The binder covers a patch of helices and neighbouring loops where acidic side chains lie among lysines, glutamines and a few hydrophobic residues. This surface belongs to a tRNA-guanine(15) transglycosylase-like domain-containing protein from Methanobacteriaceae, and the binder is a 120-residue nanobody. All structures and binding outcomes here are computational estimates, and none has been measured.

Target sequence: MKNIKKIKSKNNNNKISWRQKSMIKIKSHDGPARLGQLDDTITPTVIDYKSVKKAECVKMPYKIQEEIAEEYVKQTIELAKNEENKDKYAVIQGAQYTDLRVKCAKELEKDGYTKLIFANSDELLRNPKELLDIIIACRENLNATTALYFPFAPTQMLAILTYIGIDIFDNSRAIYESQNNNLMTTTNVYPYENYRIAEDILEENINQLNFAIKEIQENIKNKTLRNLTEQKAATSPEAMTLHRLLDKNHGDYLLKYTQLY

Starting nanobody: QVQLVESGGALVQPGGSLRLSCAASGRTFSIGSTRWYRQAPGKEREWVAYITWSGDFKLYEDSVKGRFTISRDDARNTVYLQMNSLKPEDTAVYYCAARTRISTSNNYYWGQGTQVTVSS

The two are predicted to dock like this:
């Protein structure tokens, strides 16, 4: 990593201060998955979704006409260009269109952003072919030090999303499932009828999420993450579908990294 | 039913240039976003270039950047791939794949391909 650009940050001293932009320092990898560090945090990691500061973007539905999506991507890029603080997260817009997502991500990176968020993450989870196409195309077209953040992922999906190159997850799905009285284990989501206080379920779901991410980190260190993704797929039809499509459609992406060991 | 027709494939010497065209058959299909692919003998089909319906966004595969230019002429309802500084490894059947401009799906319509051969 060369020449970290200084960026403006808010400072109580009424002076523009310059700080090092947050980039992932890659420590090791297992296939396309990376174990790294972002500031003082080991990645892959789970962050509090409420703490995320984002550059302004133009929100759009996941499924819209391509002409409208392109116009909103243009506006998103322009809004992000006008943001002075490039240490904020920037949002990869583009609806269901892989090429628009890649163009958006590349323009945001070119403009100085090093932490990018996938918009419409819940809809992507329900559209496994597009989820894989979009994440992988973005990862292949961005610098390795650019962090990718996938919001709202359930625990059973963390391993396979990490395996294809996601670095950052959040607690928003654990909060959502707790509010719906669902137990979110490291392998699946189940109704939980014995709890009436969402906060107790929330603490349990957060603990499960944190355990899942630590398990993933250890499997990257041990070069066994692929085995972990297969284990999670065994009990999750959604993860199994992703796993099958990943192998069917993205074998070259997976092989690209095996020679690095 | 929409059919795309590629044209302009030829035999050319290394260092030469060709312009490929992708046009829609029939009057009711307005070509939207368009991708060019190529497939060399015995190899998987690979993506080459992309242009949005407006023409404002373009993407290229790394091996063709600076040599290939994708463009569109909406008056002729045609997308072009200008290929300069051609190399033997550019030898392939070239396919265009396009969406209609009024599309809500990820489905692409494909042409049948045009052969480009780069050899002495």
């Amino acid at each position: 990593m060369k020449n970290i650009k200084k960026i403006k940050s808010k400072n109580n001293n009424n002076k523009i201060s310059w700080r090092q932009k947050s980039m992932i320092k890659i420590k090791s990898h297992d296939g396309p998955a990376r174990l790294g560090q972002l500031d003082d945090t080991i990645t892959p990691t789970v962050i509090d979704y409420k703490s995320v500061k984002k550059a302004e973007c133009v929100k759009m539905p996941y499924k819209i006409q391509e002409e409208i999506a392109e116009e909103y991507v243009k506006q998103t890029i322009e809004l992000a260009k006008n943001e002075e603080n490039k240490d904020k997260y920037a949002v990869i817009q583009g609806a269901q269109y892989t090429d628009l997502r890649v163009k958006c991500a590349k323009e945001l990176e070119k403009d100085g952003y090093t932490k990018l968020i996938f918009a419409n993450s819940d809809e992507l989870l329900r559209n496994p072919k597009e989820l894989l196409d979009i994440i992988i195309a973005c990862r292949e077209n961005l610098n390795a030090t650019t962090a990718l953040y996938f919001p709202f992922a359930p625990t059973q999906m963390l391993a396979i999303l990490t395996y294809i190159g996601i670095d950052i997850f959040d607690n928003s799905r654990a909060i959502y499932e707790s509010q719906n009285n669902n137990l979110m284990t490291t392998t699946n989501v189940y109704p939980y009828e014995n709890y009436r206080i969402a906060e107790d379920i929330l603490e349990e779901n957060i603990n499960q999420l944190n355990f899942a991410i630590k398990e993933i980190q250890e499997n990257i260190k041990n070069k066994t993450l692929r085995n972990l993704t297969e284990q999670k797929a065994a009990t999750s039809p959604e993860a199994m579908t992703l796993h099958r499509l990943l192998d069917k459609n993205h074998g070259d992406y997976l092989l690209k990294y095996t020679q690095l060991y | 039913q929409v059919q795309l027709v590629e044209s302009g494939g030829a035999l050319v010497q290394p260092g030469g240039s060709l312009r490929l065209s992708c046009a829609a058959s029939g009057r009711t299909f307005s070509i939207g976003s368009t991708r060019w692919y190529r497939q060399a003998p015995g190899k998987e089909r690979e993506w080459v270039a992309y242009i949005t319906w407006s023409g404002d966004f373009k993407l290229y595969e790394d091996s063709v950047k600076g040599r290939f230019t994708i463009s569109r002429d909406d008056a002729r309802n045609t997308v072009y791939l200008q290929m300069n500084s051609l190399k033997p490894e550019d030898t392939a059947v070239y396919y265009c794949a396009a969406r209609t401009r009024i599309s809500t799906s990820n489905n692409y319509y494909w042409g049948q391909g045009t052969q480009v051969t780069v050899s002495s």

Numbering runs sequentially along each chain rather than by an antibody scheme. Each round mutates the parent sequence, meaning the best binder so far.

Does W53S, in CDR2, reduce the binder's affinity for the target? Yes, predicted affinity falls. The tryptophan rests against target E67 and hydrogen-bonds to target E70, whereas the serine variant has no reliable bound structure. Serine is probably too small to replace that packing, and the parent sequence stays unchanged.

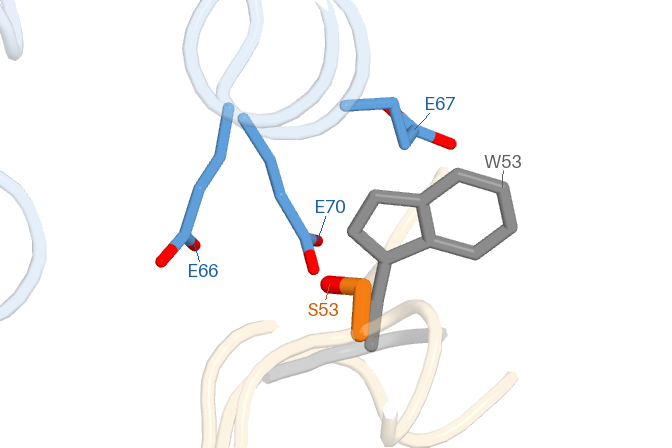
W53S is overlaid on the parent's pose near target E66, E67 and E70, with the old side chain gray, the new one orange and target residues blue. Dashes in these pictures mark polar contacts in a single prediction; the description keeps to bonds found in a majority of the models.

Could W53P give the binder a tighter hold? Yes, a much tighter hold is predicted. Proline gives up the hydrogen bond to target E70 but fits against both E66 and E67. Binder F57 loses touch with target L100, while in CDR3, R101 gains a salt bridge to target E67 and I102 a backbone hydrogen bond to target Q65. The rigid ring may set the loop in a shape that seats the whole binder better. W53P joins the parent sequence.

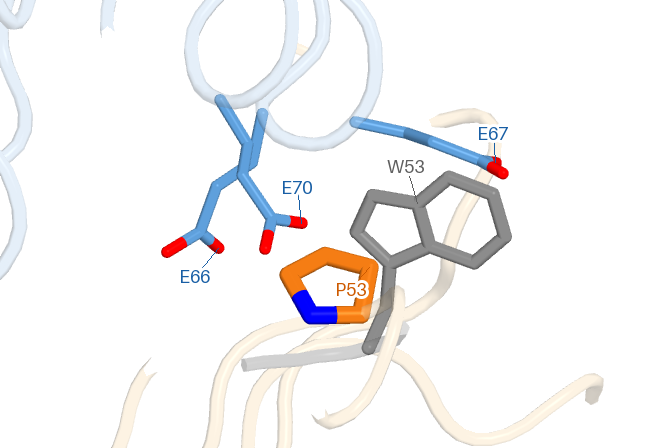
W53P is shown beside target E66, E67 and E70.

Does F57R, also in CDR2, hurt binding? Yes, predicted binding suffers badly. The phenylalanine lies against target E70, V73, K74, I77 and K103, and with arginine no dependable complex emerges. A positive charge probably suits neither the hydrophobic residues nor the lysines there.

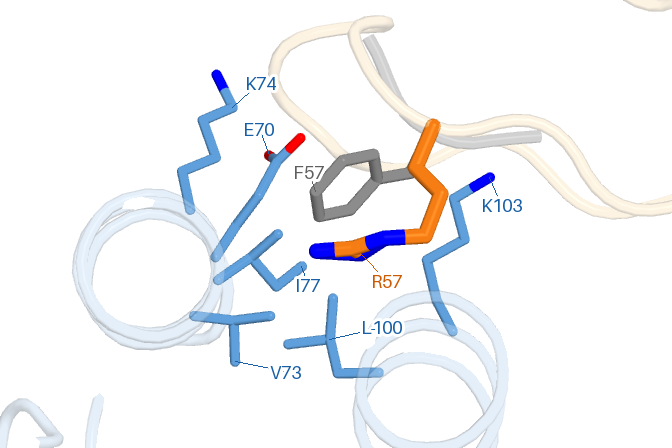
F57R is overlaid on the parent's pose among target E70, V73, K74, I77, L100 and K103.

Is P53R likely to improve, impair or maintain binding? It is predicted to impair it severely. Proline's neighbours, target E66 and E67, might seem to invite a positive charge, yet the variant's placement becomes uncertain. Shape and backbone restraint appear to matter more here than charge.

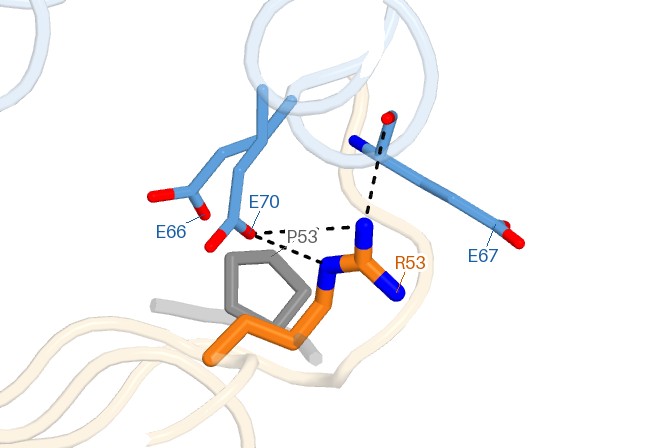
P53R is shown with target E66, E67 and E70.

How does the CDR2 variant S54A stack up against the parent sequence? It falls far behind in predicted binding. The serine hydrogen-bonds to target E70 and K74, and its backbone also bonds to E70. Alanine yields no trustworthy binding arrangement, which suggests that the missing hydroxyl helps anchor the loop.

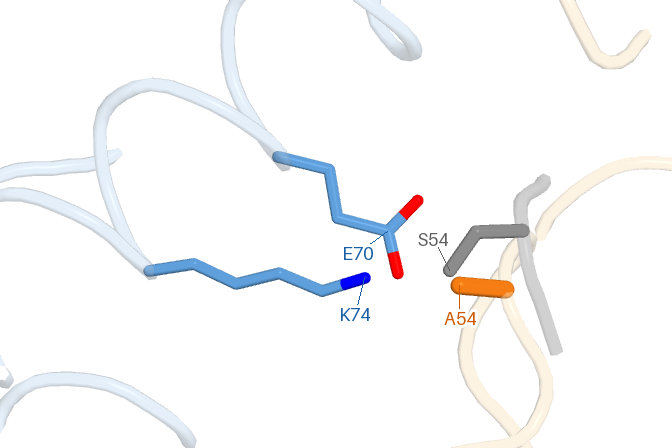
S54A is shown beside target E70 and K74.

Would you expect L59D, further along CDR2, to destabilise the complex? Yes, the modelled complex is less stable. Leucine's packing against target D99 and V102 gives way to a salt bridge with target K106. Binder S54 also loses its bond to target K74, and binder F57 its contact with V73 and I77. The new charge pair apparently cannot repay these losses.

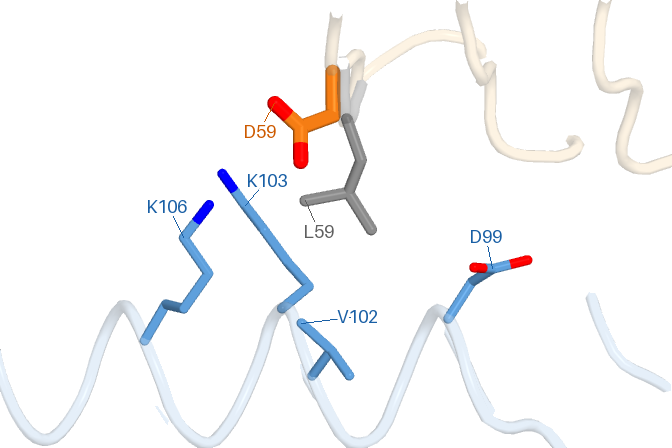
L59D is shown with target D99, V102, K103 and K106.

Does S54R reduce affinity? Yes, computed affinity drops. Arginine keeps the backbone bond to target E70, lies along E67, E70 and E71, and forms a salt bridge with E71. The backbones of binder G55 and D56 also gain bonds to E70. However, the serine's side-chain bonds are gone and a positive charge now sits near target K74, which may outweigh the gains.

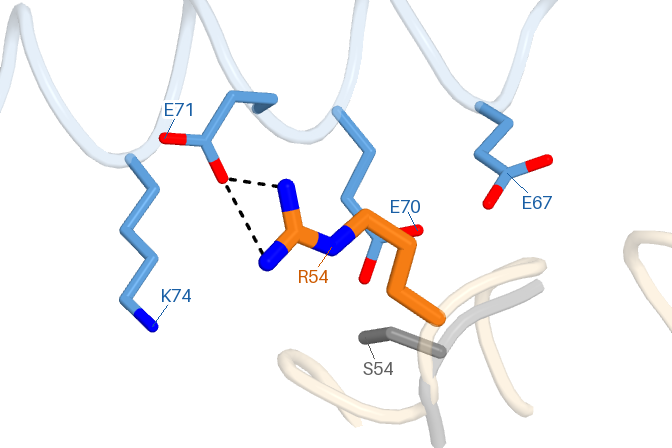
S54R is shown among target E67, E70, E71 and K74.

Could S33K, in CDR1, tighten the binder's hold? No, the predicted hold is much looser. Serine hydrogen-bonds to target E66. Lysine could in principle pair with that glutamate, but the variant cannot be placed with any certainty, perhaps because the long side chain lacks room.

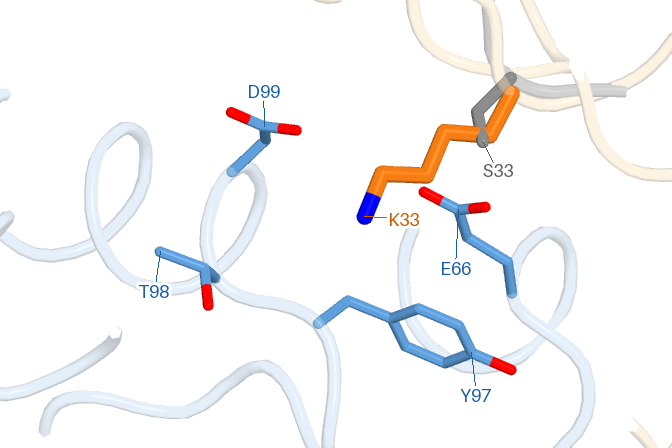
S33K is overlaid on the parent's pose near target E66, Y97, T98 and D99.

Does R35H, also in CDR1, hurt binding? Yes, it is predicted to hurt greatly. Arginine forms a salt bridge with target D99, and the histidine variant finds no convincing fit. Shorter and mostly uncharged, histidine probably cannot sustain that pairing.

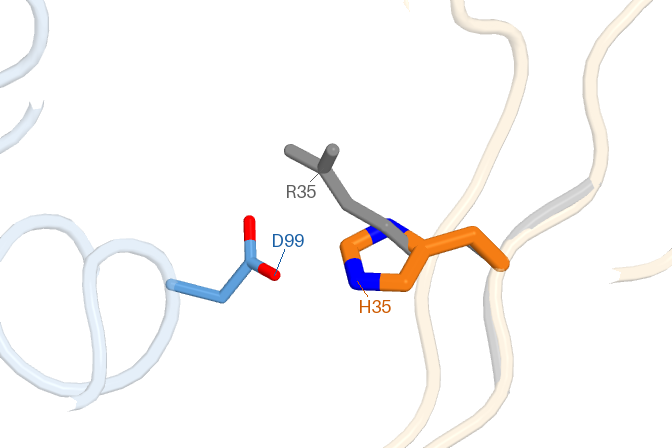
R35H is overlaid on the parent's pose beside target D99.

Would you estimate that F57L improves, impairs or maintains binding? The prediction is a large impairment. Of the aromatic ring's target partners, leucine keeps only K103. Binder L59 also loses contact with target D99, and binder I102 its bond to Q65, although binder N106 gains a bond to the backbone of target Q96. Hydrophobicity alone seems insufficient without the ring's broad face.

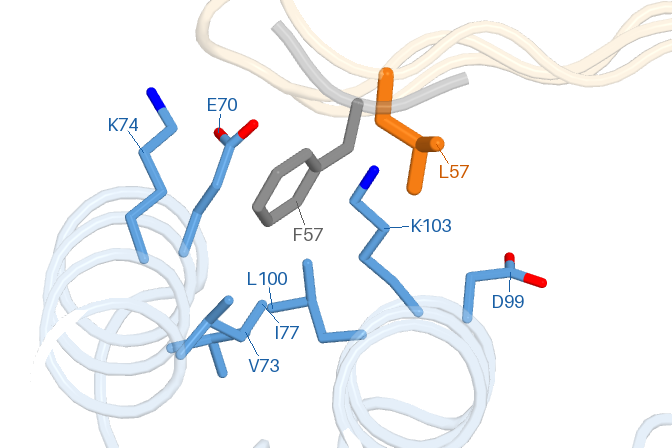
F57L is shown among target E70, V73, K74, I77, D99, L100 and K103.

How does Y108W, in CDR3, compare with the parent sequence? It comes out ahead in predicted binding. Tyrosine and tryptophan both merely graze target D99, so the contacts do not explain the gain. The parent sequence now carries W53P+Y108W.

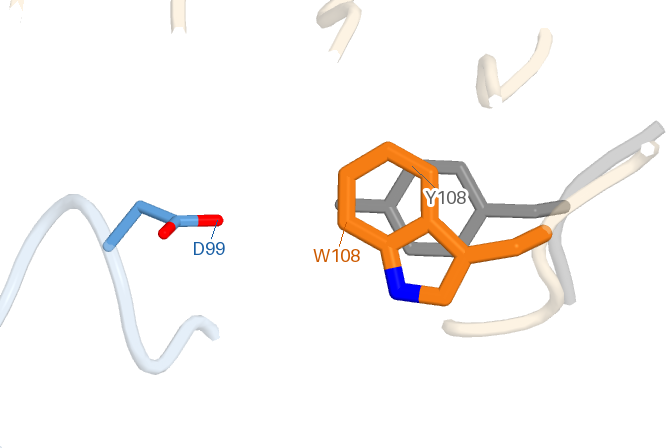
Y108W is shown near target D99.

Would you expect F57D to destabilise the complex? Yes, computed stability falls sharply. Aspartate touches target K103 and forms a salt bridge with it, but abandons the ring's other packing and puts a negative charge near target E70. Binder L59 also loses target V102. As with arginine and leucine, the missing aromatic surface is the likely cost.

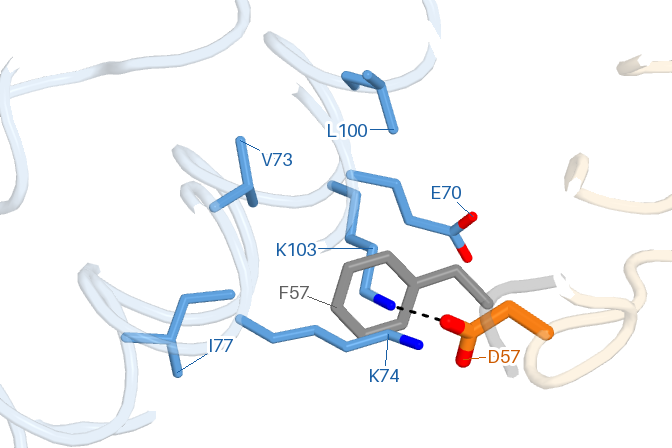
F57D is shown among target E70, V73, K74, I77, L100 and K103.

Does S33D lower affinity? Yes, predicted affinity is far lower, and no credible bound structure results. An acid replaces the hydroxyl that bonds to target E66, so repulsion may compound the problem of a larger side chain.

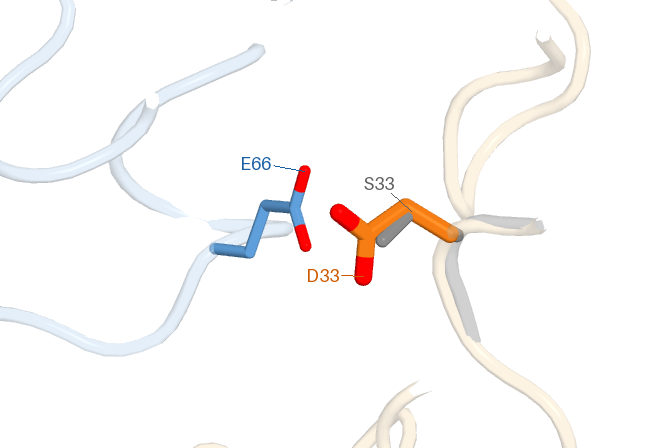
S33D is overlaid on the parent's pose beside target E66.

Could I102F, in CDR3, give a tighter hold? Yes, the modelled hold is tighter. Isoleucine only brushes target Q65, whereas phenylalanine rests against target E67, with backbone hydrogen bonds to E67 as well as Q65. The ring may settle the loop against the glutamate's carbon chain and so position the backbone for bonding. I102F joins the parent sequence.

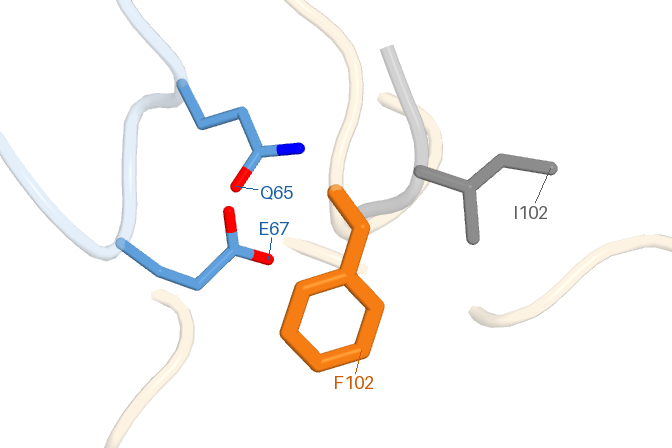
I102F is shown with target Q65 and E67.

Does S33N hurt binding? Yes, predicted binding is much weaker. Asparagine preserves the hydrogen bond to target E66 and adds packing there, while binder N106 gains a bond to target Q96. These contacts do not account for the loss, though all the substitutions tried at position 33 are consistent with a tight limit on size.

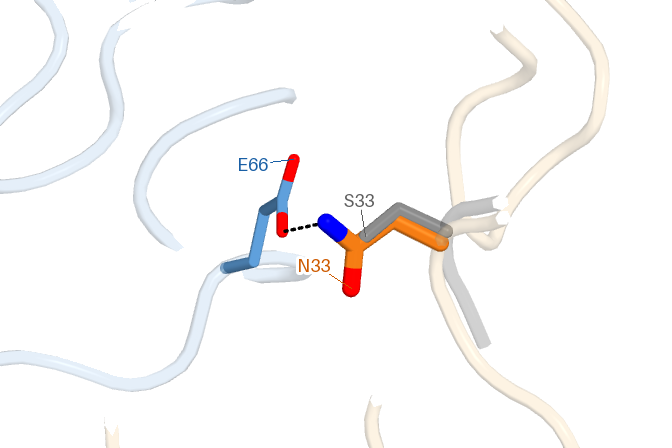
S33N is shown beside target E66.

Is S54Y likely to improve, impair or maintain binding? It is expected to impair it heavily. In the current parent, serine bonds to target E70 through both side chain and backbone, while the tyrosine variant has no well-defined placement. Tyrosine's hydroxyl probably sits too far out to stand in for serine's, and the mutation is discarded.

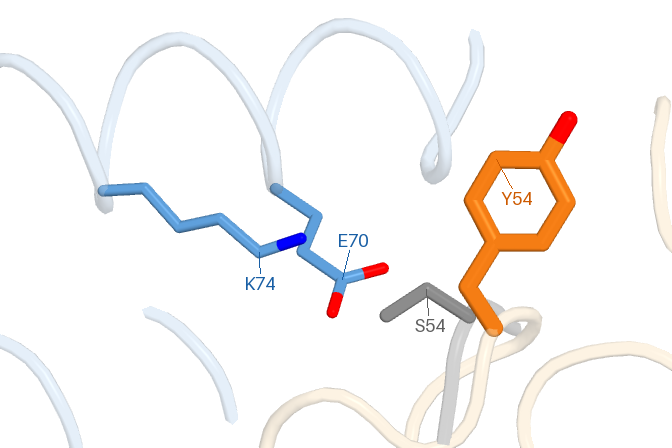
S54Y is overlaid on the parent's pose near target E70 and K74.

The best design overall is W53P+I102F+Y108W, which has a confidently modelled interface and is predicted to bind far better than the starting nanobody.

Final sequence: QVQLVESGGALVQPGGSLRLSCAASGRTFSIGSTRWYRQAPGKEREWVAYITPSGDFKLYEDSVKGRFTISRDDARNTVYLQMNSLKPEDTAVYYCAARTRFSTSNNWYWGQGTQVTVSS

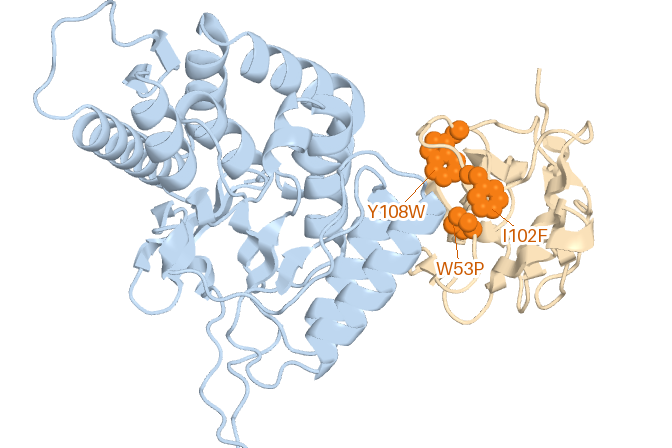
The whole final complex is shown with the target pale blue, the binder pale orange and the side chains of W53P+I102F+Y108W as orange spheres.

Against this target, the predictions favor closely fitted polar partners for the acidic residues. Binder S33, Y50 and R99 engage target E66, binder T52 and S54 engage E70, binder R101 pairs with E67, and binder R35 pairs with D99. Of these, only positions 33, 35 and 54 are probed by mutation, and they favor small serines at 33 and 54 and a long, charged arginine at 35.

For packing, the predictions favor a compact, rigid proline at binder position 53, an aromatic ring at 57 across target V73, I77 and the nearby lysines, a hydrophobic leucine at 59, and phenylalanine at 102 against target E67. Tryptophan at 108 also helps, for no evident reason. The predictions disfavor enlarging either serine, removing the hydroxyl at 54, and trading packing for charge: even on this highly charged surface, new salt bridges from positions 54, 57 and 59 each come with weaker computed binding.